The target is a gamma-glutamylcyclotransferase AIG2-like domain-containing protein from Pseudomonadota.

Target sequence: MNRYLFVYGTLIWGRADPGIQSRVKLGCSRVGRGSVRGRLYDLGAYPGVILSGGKGDRVRGVLLRLRSPSALLPLLDHYEEPLGVASRRGLFGRRLVEVRLDSGRRVEAWVYGLNRVSRGARRVEVWSADDEGTHRPNQAMQPSS

Starting binder sequence: SFYEIIDEILESGAGSDKKYELSKRFQAEVVEDSSEEDKKDMKELVEILREFYKEKVAKNYSEDDKSTLEILELLLKRLN

Computed backbone of the complex, before any changes:
Amino acid sequence: MNRYLFVYGTLIWGRADPGIQSRVKLGCSRVGRGSVRGRLYDLGAYPGVILSGGKGDRVRGVLLRLRSPSALLPLLDHYEEPLGVASRRGLFGRRLVEVRLDSGRRVEAWVYGLNRVSRGARRVEVWSADDEGTHRPNQAMQPSS
Amino acid sequence: SFYEIIDEILESGAGSDKKYELSKRFQAEVVEDSSEEDKKDMKELVEILREFYKEKVAKNYSEDDKSTLEILELLLKRLN
């Protein structure tokens, strides 16, 4: 079972929820920053990625190594995927993709991506969890950690 | 290590004879070698797994899932 997970939104530690941080710290180690091919969308309460597009379409995030894929992937599929997301399997799916790390390494990893783009979704250039500006409408106005 | 023992439990569906051995390994290799803060986090994860398997067994009984649930309960006792 592949033990790498790429996170770009609701699973990134930028949130102030210590319970979520505890679970992810226990279950994961951080490999590094990188990107995947895709288009990032602002869905209001949370972001989502369509894992397709041209070679210039990149979504930045963090590569994690799951210490126990057999424990964490079922829990993420069941308990963590709906975090900030209303729909379950109809909206997001888990797929293996190539991650390009900033180091130059290429690693195959799991990612939760949108199965389709909803009509209200707005494409954005960056994940807004680390919104450096004053744009409060972005769901990414999580704690500035 | 904690996650190696968890993987062994969840992937193999360990039989009843293995329950005691796994519980003793867990005590010796994880509980006694971990800080109180780390044990708190481990307890939270094992509790979540136990609740997941409890629901699974209740919904569609299987001997393997029941065995997994019983082992998870033993690990929680070791973490207390």
């Amino acid at each position: 079972m592949n033990r790498y997970l790429f996170v770009y939104g609701t699973l990134i530690w930028g949130r102030a929820d210590p319970g979520i941080q505890s679970r992810v710290k226990l279950g994961c180690s951080r490999v590094g920053r990188g990107s995947v091919r895709g288009r990032l969308y602002d869905l209001g309460a949370y972001p989502g990625v369509i894992l397709s597009g041209g070679k210039g379409d990149r979504v930045r995030g963090v590569l994690l190594r799951l210490r126990s894929p057999s424990a964490l992937l079922p829990l993420l599929d069941h308990y963590e995927e709906p975090l900030g997301v209303a729909s379950r399997r109809g909206l997001f799916g888990r797929r293996l993709v190539e991650v390009r790390l900033d180091s130059g390494r290429r690693v195959e990893a799991w990612v939760y991506g949108l199965n389709r783009v909803s009509r209200g979704a707005r494409r954005v250039e960056v994940w807004s969890a680390d919104d450096e500006g004053t744009h409060r409408p972005n769901q990414a106005m999580q704690p500035s950690s | 290590s904690f996650y190696e023992i968890i993987d062994e439990i969840l992937e193999s569906g360990a039989g009843s004879d293995k329950k005691y051995e796994l519980s003793k390994r867990f005590q010796a290799e994880v509980v006694e070698d971990s800080s109180e803060e780390d044990k708190k986090d481990m307890k939270e994860l094992v509790e979540i797994l136990r609740e997941f398997y409890k629901e699974k067994v209740a919904k569609n009984y299987s001997e393997d899932d029941k065995s997994t649930l019983e082992i998870l309960e033993l690990l929680l006792k070791r973490l207390n």

All structures and outcomes described here are model predictions, and none has been measured experimentally.

Trial 1 makes the binder substitutions D7→R + F52→A, and the variant comes out behind the starting design in the prediction. It reverses a charge on helix 1 and removes an aromatic ring from helix 3. Neither design is placed reliably on the target, so contacts cannot explain the difference.

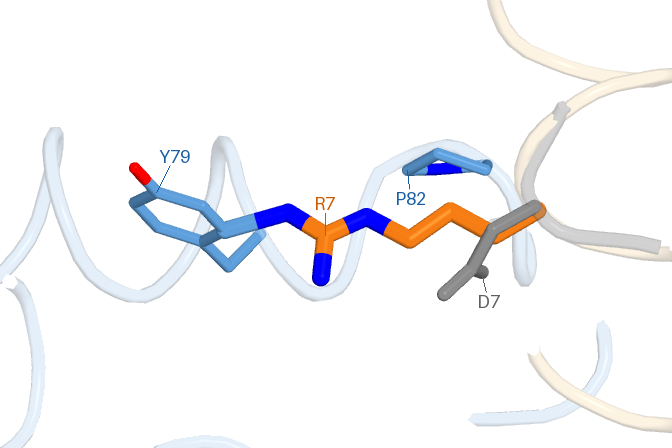
D7→R near target Y79 and P82, with the old binder laid onto the new pose, the old side chain gray, the new one orange and target residues blue. Here and below, any dashes link polar atoms that lie close in one sampled model; the discussion ignores those that don't recur across predictions.

In trial 2, Y3→N also falls behind. A small polar amide replaces an aromatic side chain near the start of helix 1, and the binder's position remains uncertain.

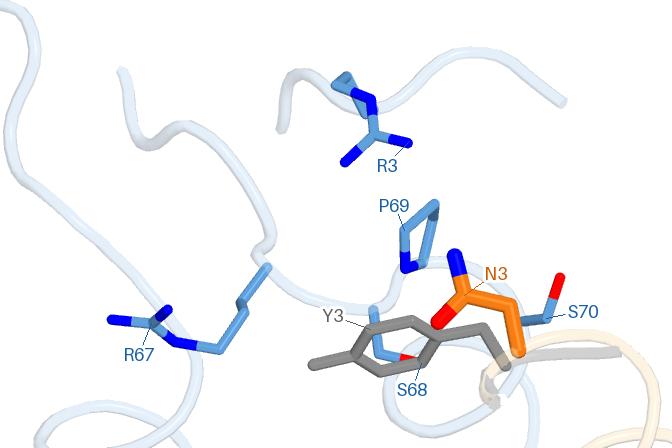
Y3→N near target R67, S68, P69 and S70, with the old binder laid onto the new pose.

Trial 3, D41→Q + E55→M, ends up behind as well. Helix 3 loses two negative charges, but without a dependable pose neither loss can be tied to a target residue.

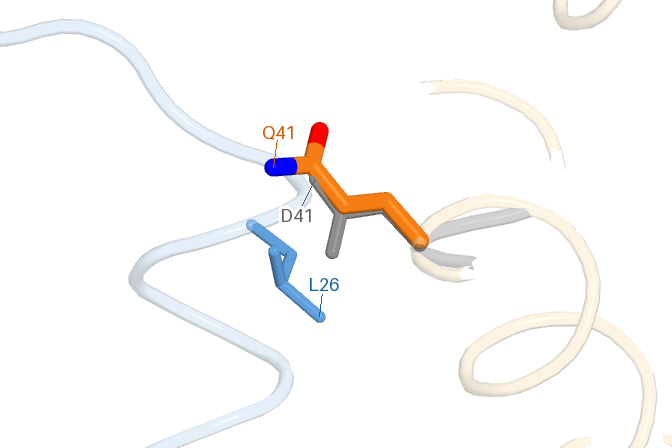
D41→Q near target L26, with the old binder laid onto the new pose.

E11→S puts trial 4 behind. Shortening and neutralizing this helix 1 side chain leaves the placement unresolved, and the starting sequence remains the working design.

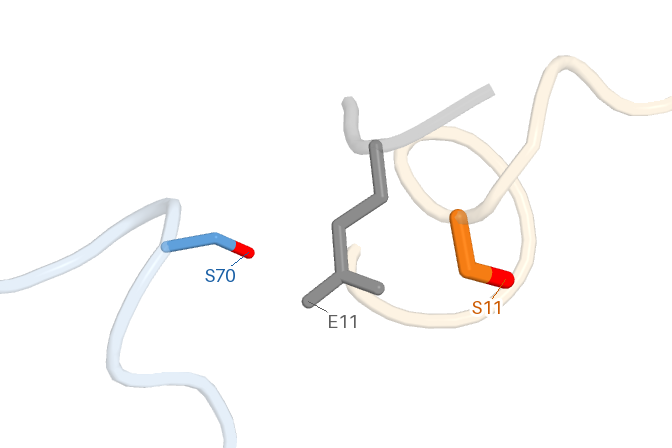
E11→S near target S70.

Trial 5 combines L10→V + I48→L and comes out far ahead in the prediction. The binder now has a defined pose. Its V10, on helix 1, rests against target S70 and A71, while its L48, on helix 3, nestles among target I20, R23, V24, L75 and Y79. Leucine branches farther from the backbone than isoleucine and generally favors helices, which may suit this largely hydrophobic patch. The credit cannot be divided between the substitutions, and both enter the working design.

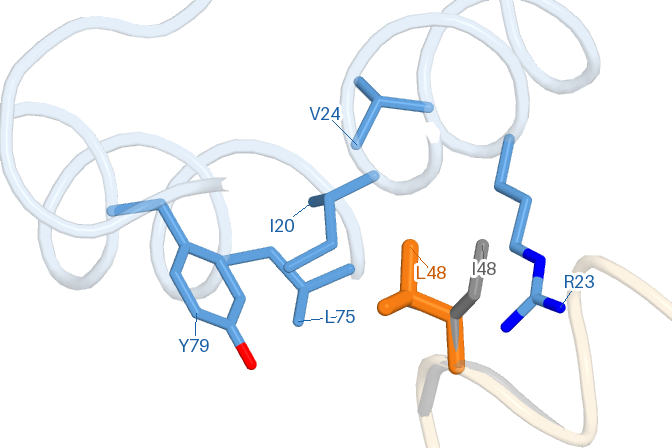
I48→L among target I20, R23, V24, L75 and Y79, with the old binder laid onto the new pose.

With F52→L + E55→Q, trial 6 lands far behind the new working design. Binder L52 meets target P74, L75 and H78 just as F52 does, though with a smaller surface. Binder Q55 retains the hydrogen bond from E55 to target H78 but loses the salt bridge to target R15. The missing ring, the missing charge or both could be responsible.

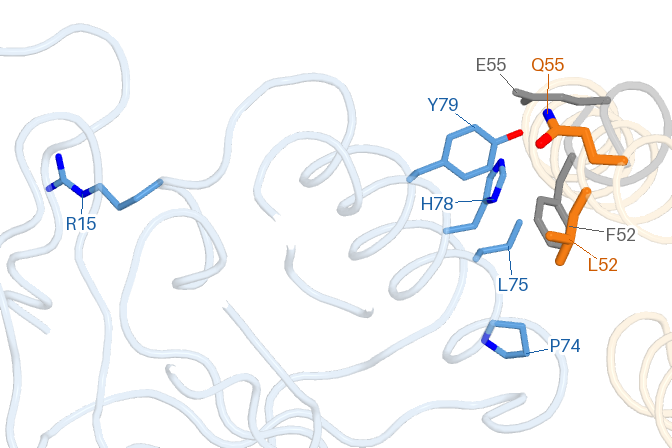
F52→L + E55→Q beside target R15, P74, L75 and H78.

Trial 7 tests L45→I + E55→A, which comes out far behind. Binder L45 only grazes target R23, G27 and L72, and isoleucine leans on target L26 instead. Alanine at binder position 55 gives up both the salt bridge and the hydrogen bond. Those losses are a plausible cause, although the shift at position 45 may contribute.

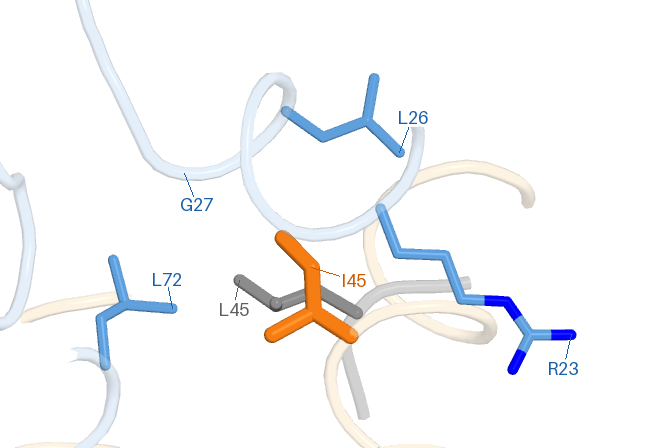
L45→I near target R23, L26, G27 and L72.

The prediction puts L45→D + L49→I, trial 8, far behind. The binder no longer docks convincingly. Aspartate brings a charge close to target L72, where burial would probably be costly, and isoleucine reshapes the side chain that lay against target A71 and L75. Either could unsettle helix 3.

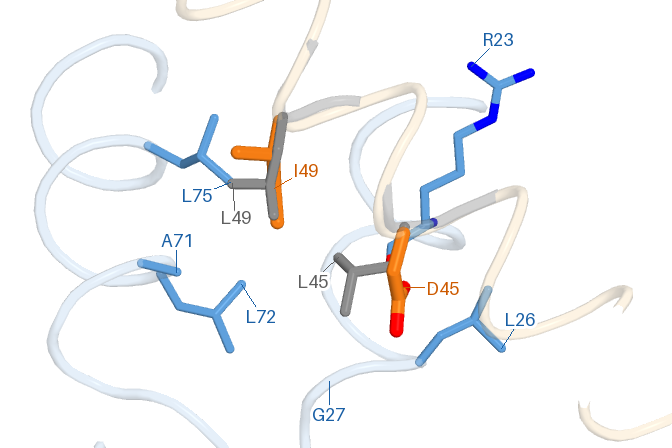
L45→D + L49→I near target G27, A71, L72 and L75, with the variant laid onto the earlier design's pose.

In trial 9, E11→T + F52→V falls far behind. Binder E11 hydrogen-bonds to target S70 in the working design, and F52 covers target P74, L75 and H78. The variant has no trustworthy placement, perhaps because the shorter, β-branched replacements reach less far and are less suited to helices.

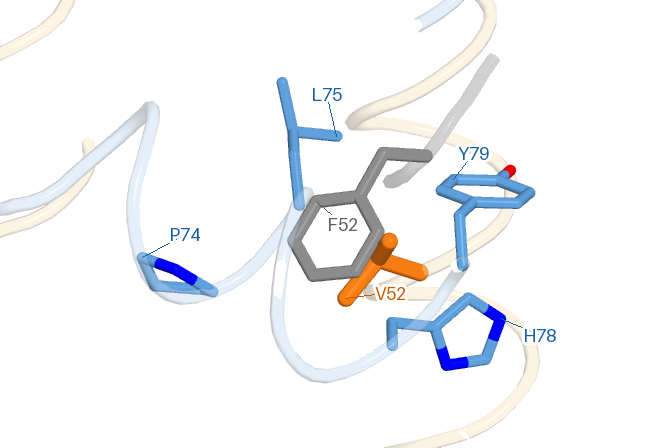
F52→V beside target P74, L75, H78 and Y79.

D7→A alone leaves trial 10 far behind. Binder D7 sits against target S68 and hydrogen-bonds to it, which alanine's methyl group cannot do. The pose becomes uncertain, suggesting that this polar contact helps anchor helix 1.

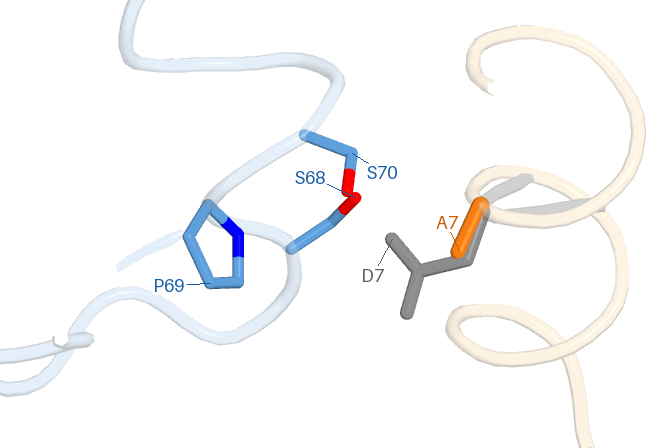
D7→A near target S68, P69 and S70, with the variant laid onto the earlier design's pose.

Trial 11, E55→S, comes out behind. Binder E55 pairs with target R15 and hydrogen-bonds to target H78, whereas serine merely brushes H78. Glutamate's reach and charge appear useful here, consistent with the earlier glutamine and alanine variants.

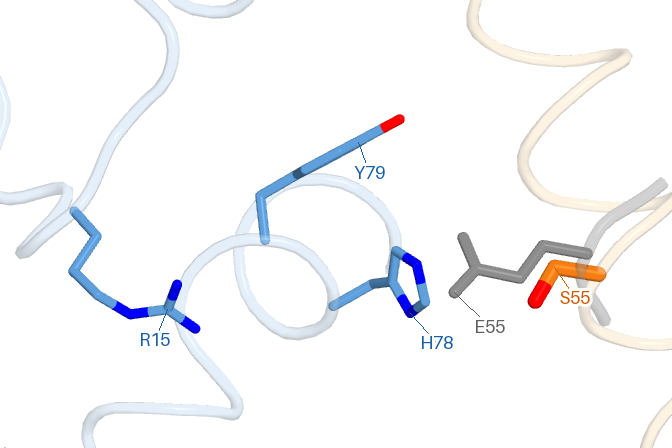
E55→S near target R15, H78 and Y79.

D7→S + E11→N places trial 12 far behind. The original binder side chains hydrogen-bond to target S68 and S70, respectively. Their replacements can form hydrogen bonds too, yet the model cannot settle on a pose. Polarity alone therefore seems insufficient, with length or charge mattering at one or both positions.

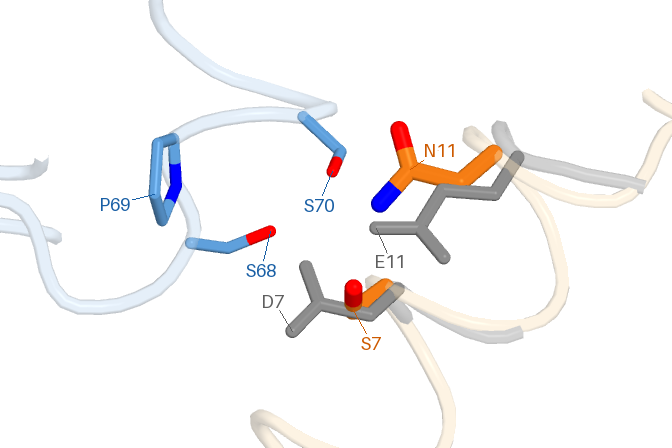
D7→S + E11→N near target S68, P69 and S70, with the variant laid onto the earlier design's pose.

Trial 13 introduces D41→Y and comes out behind. Both aspartate and tyrosine lie against target L26, so the larger side chain finds no new partner. The contacts do not explain the drop.

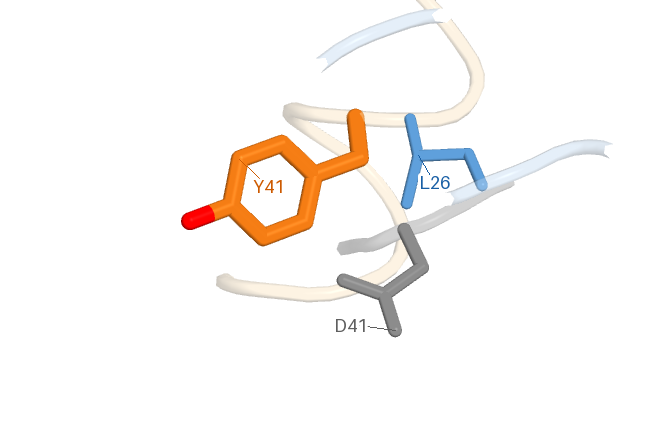
D41→Y beside target L26.

For trial 14, E44→F, the prediction is far behind the working design. Binder E44 skims target R23 and L26, while phenylalanine presses against R23. Closer contact does not help, possibly because it costs a negative charge near the arginine and leaves a hydrophobic ring partly exposed.

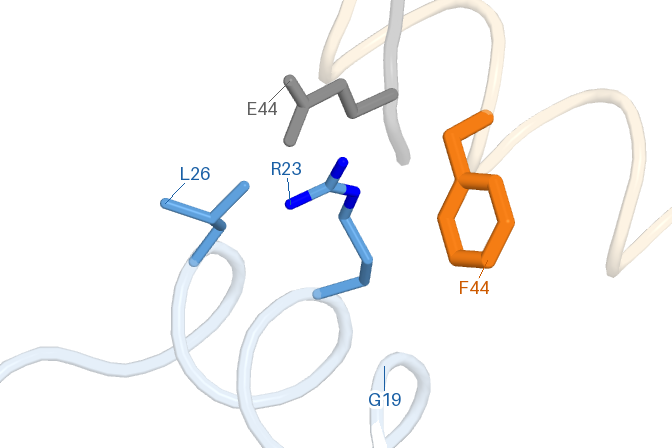
E44→F near target G19, R23 and L26.

D7→V + F52→L, in trial 15, comes out far behind. Valine cannot replace the hydrogen bond from binder D7 to target S68, and leucine offers less surface to target P74, L75 and H78. The defined pose disappears. Since D7→A does this by itself, position 7 might account for the result, but this pair does not isolate it.

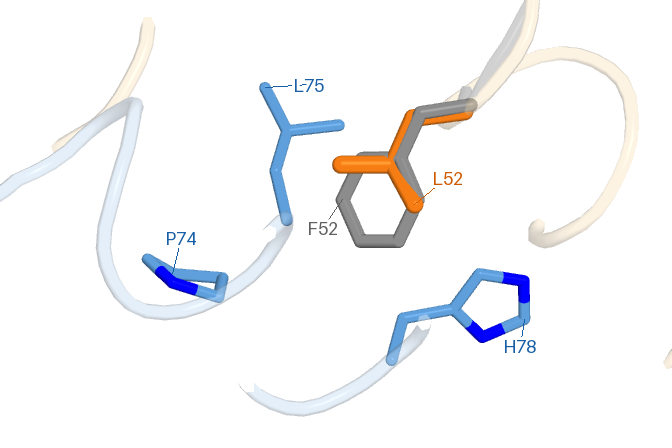
F52→L near target P74, L75 and H78, with the variant laid onto the earlier design's pose.

Trial 16 makes L45→F, and the variant comes out far ahead in the prediction. Where leucine makes only glancing contact with target R23, G27 and L72, phenylalanine sits firmly against target G27, S68 and L72. Glycine has no side chain, so the ring plausibly fills space beside G27 that leucine leaves open.

Helix 1 adjusts too. The backbone of binder Y3 gains a hydrogen bond to target S68. Binder D7 trades its hydrogen bond to S68 for one to the backbone of target S70, and gains contact with target P69. F45 joins the working design.

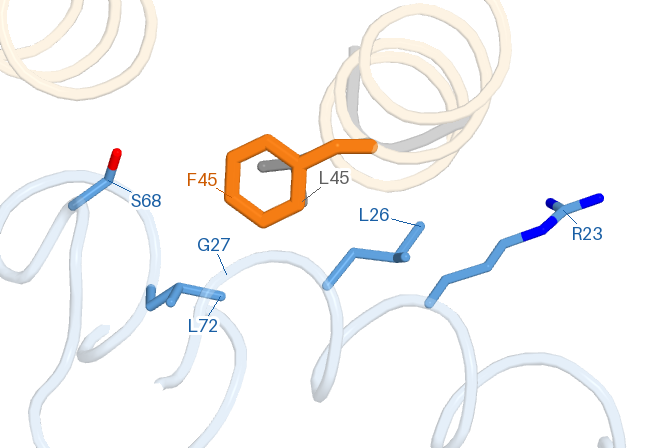
L45→F among target R23, L26, G27, S68 and L72.

The best design overall carries L10→V + L45→F + I48→L. It comes out far ahead of the start, with a confidently predicted interface.

Final binder sequence: SFYEIIDEIVESGAGSDKKYELSKRFQAEVVEDSSEEDKKDMKEFVELLREFYKEKVAKNYSEDDKSTLEILELLLKRLN

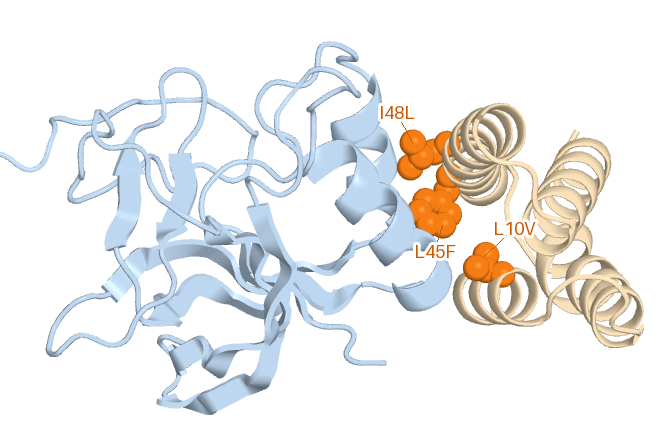
The whole final complex, with the target pale blue, the binder pale orange and side chains that differ from the start as orange spheres.

The predictions favor a hydrophobic face on binder helix 3. It has an aromatic ring at position 45 against target G27, S68 and L72, leucine at 48 against I20, R23, V24 and L75, leucine at 49 against A71, and phenylalanine at 52 against P74, L75 and H78. The support for L48, L49 and F52 comes from their contacts and from paired substitutions, so their individual importance is less certain.

On helix 1, the predictions favor acidic side chains beside the target's S68–A71 stretch. Binder D7 hydrogen-bonds to the backbone of S70 and A71, and binder E11 to S70. Binder V10 supplies a compact nonpolar contact with target A71, while binder Y3 hydrogen-bonds to the backbone of target L26 and lies against target G27 and R67.

Around this core, the predictions favor keeping binder D41, E44 and E55, although the polar contacts of E55 are seen before L45→F and are not among the final design's firm contacts. They argue against aromatic rings at 41 or 44, against removing the carboxylate at 7 or 55 and, more tentatively, against shrinking 52 or placing a charge at 45.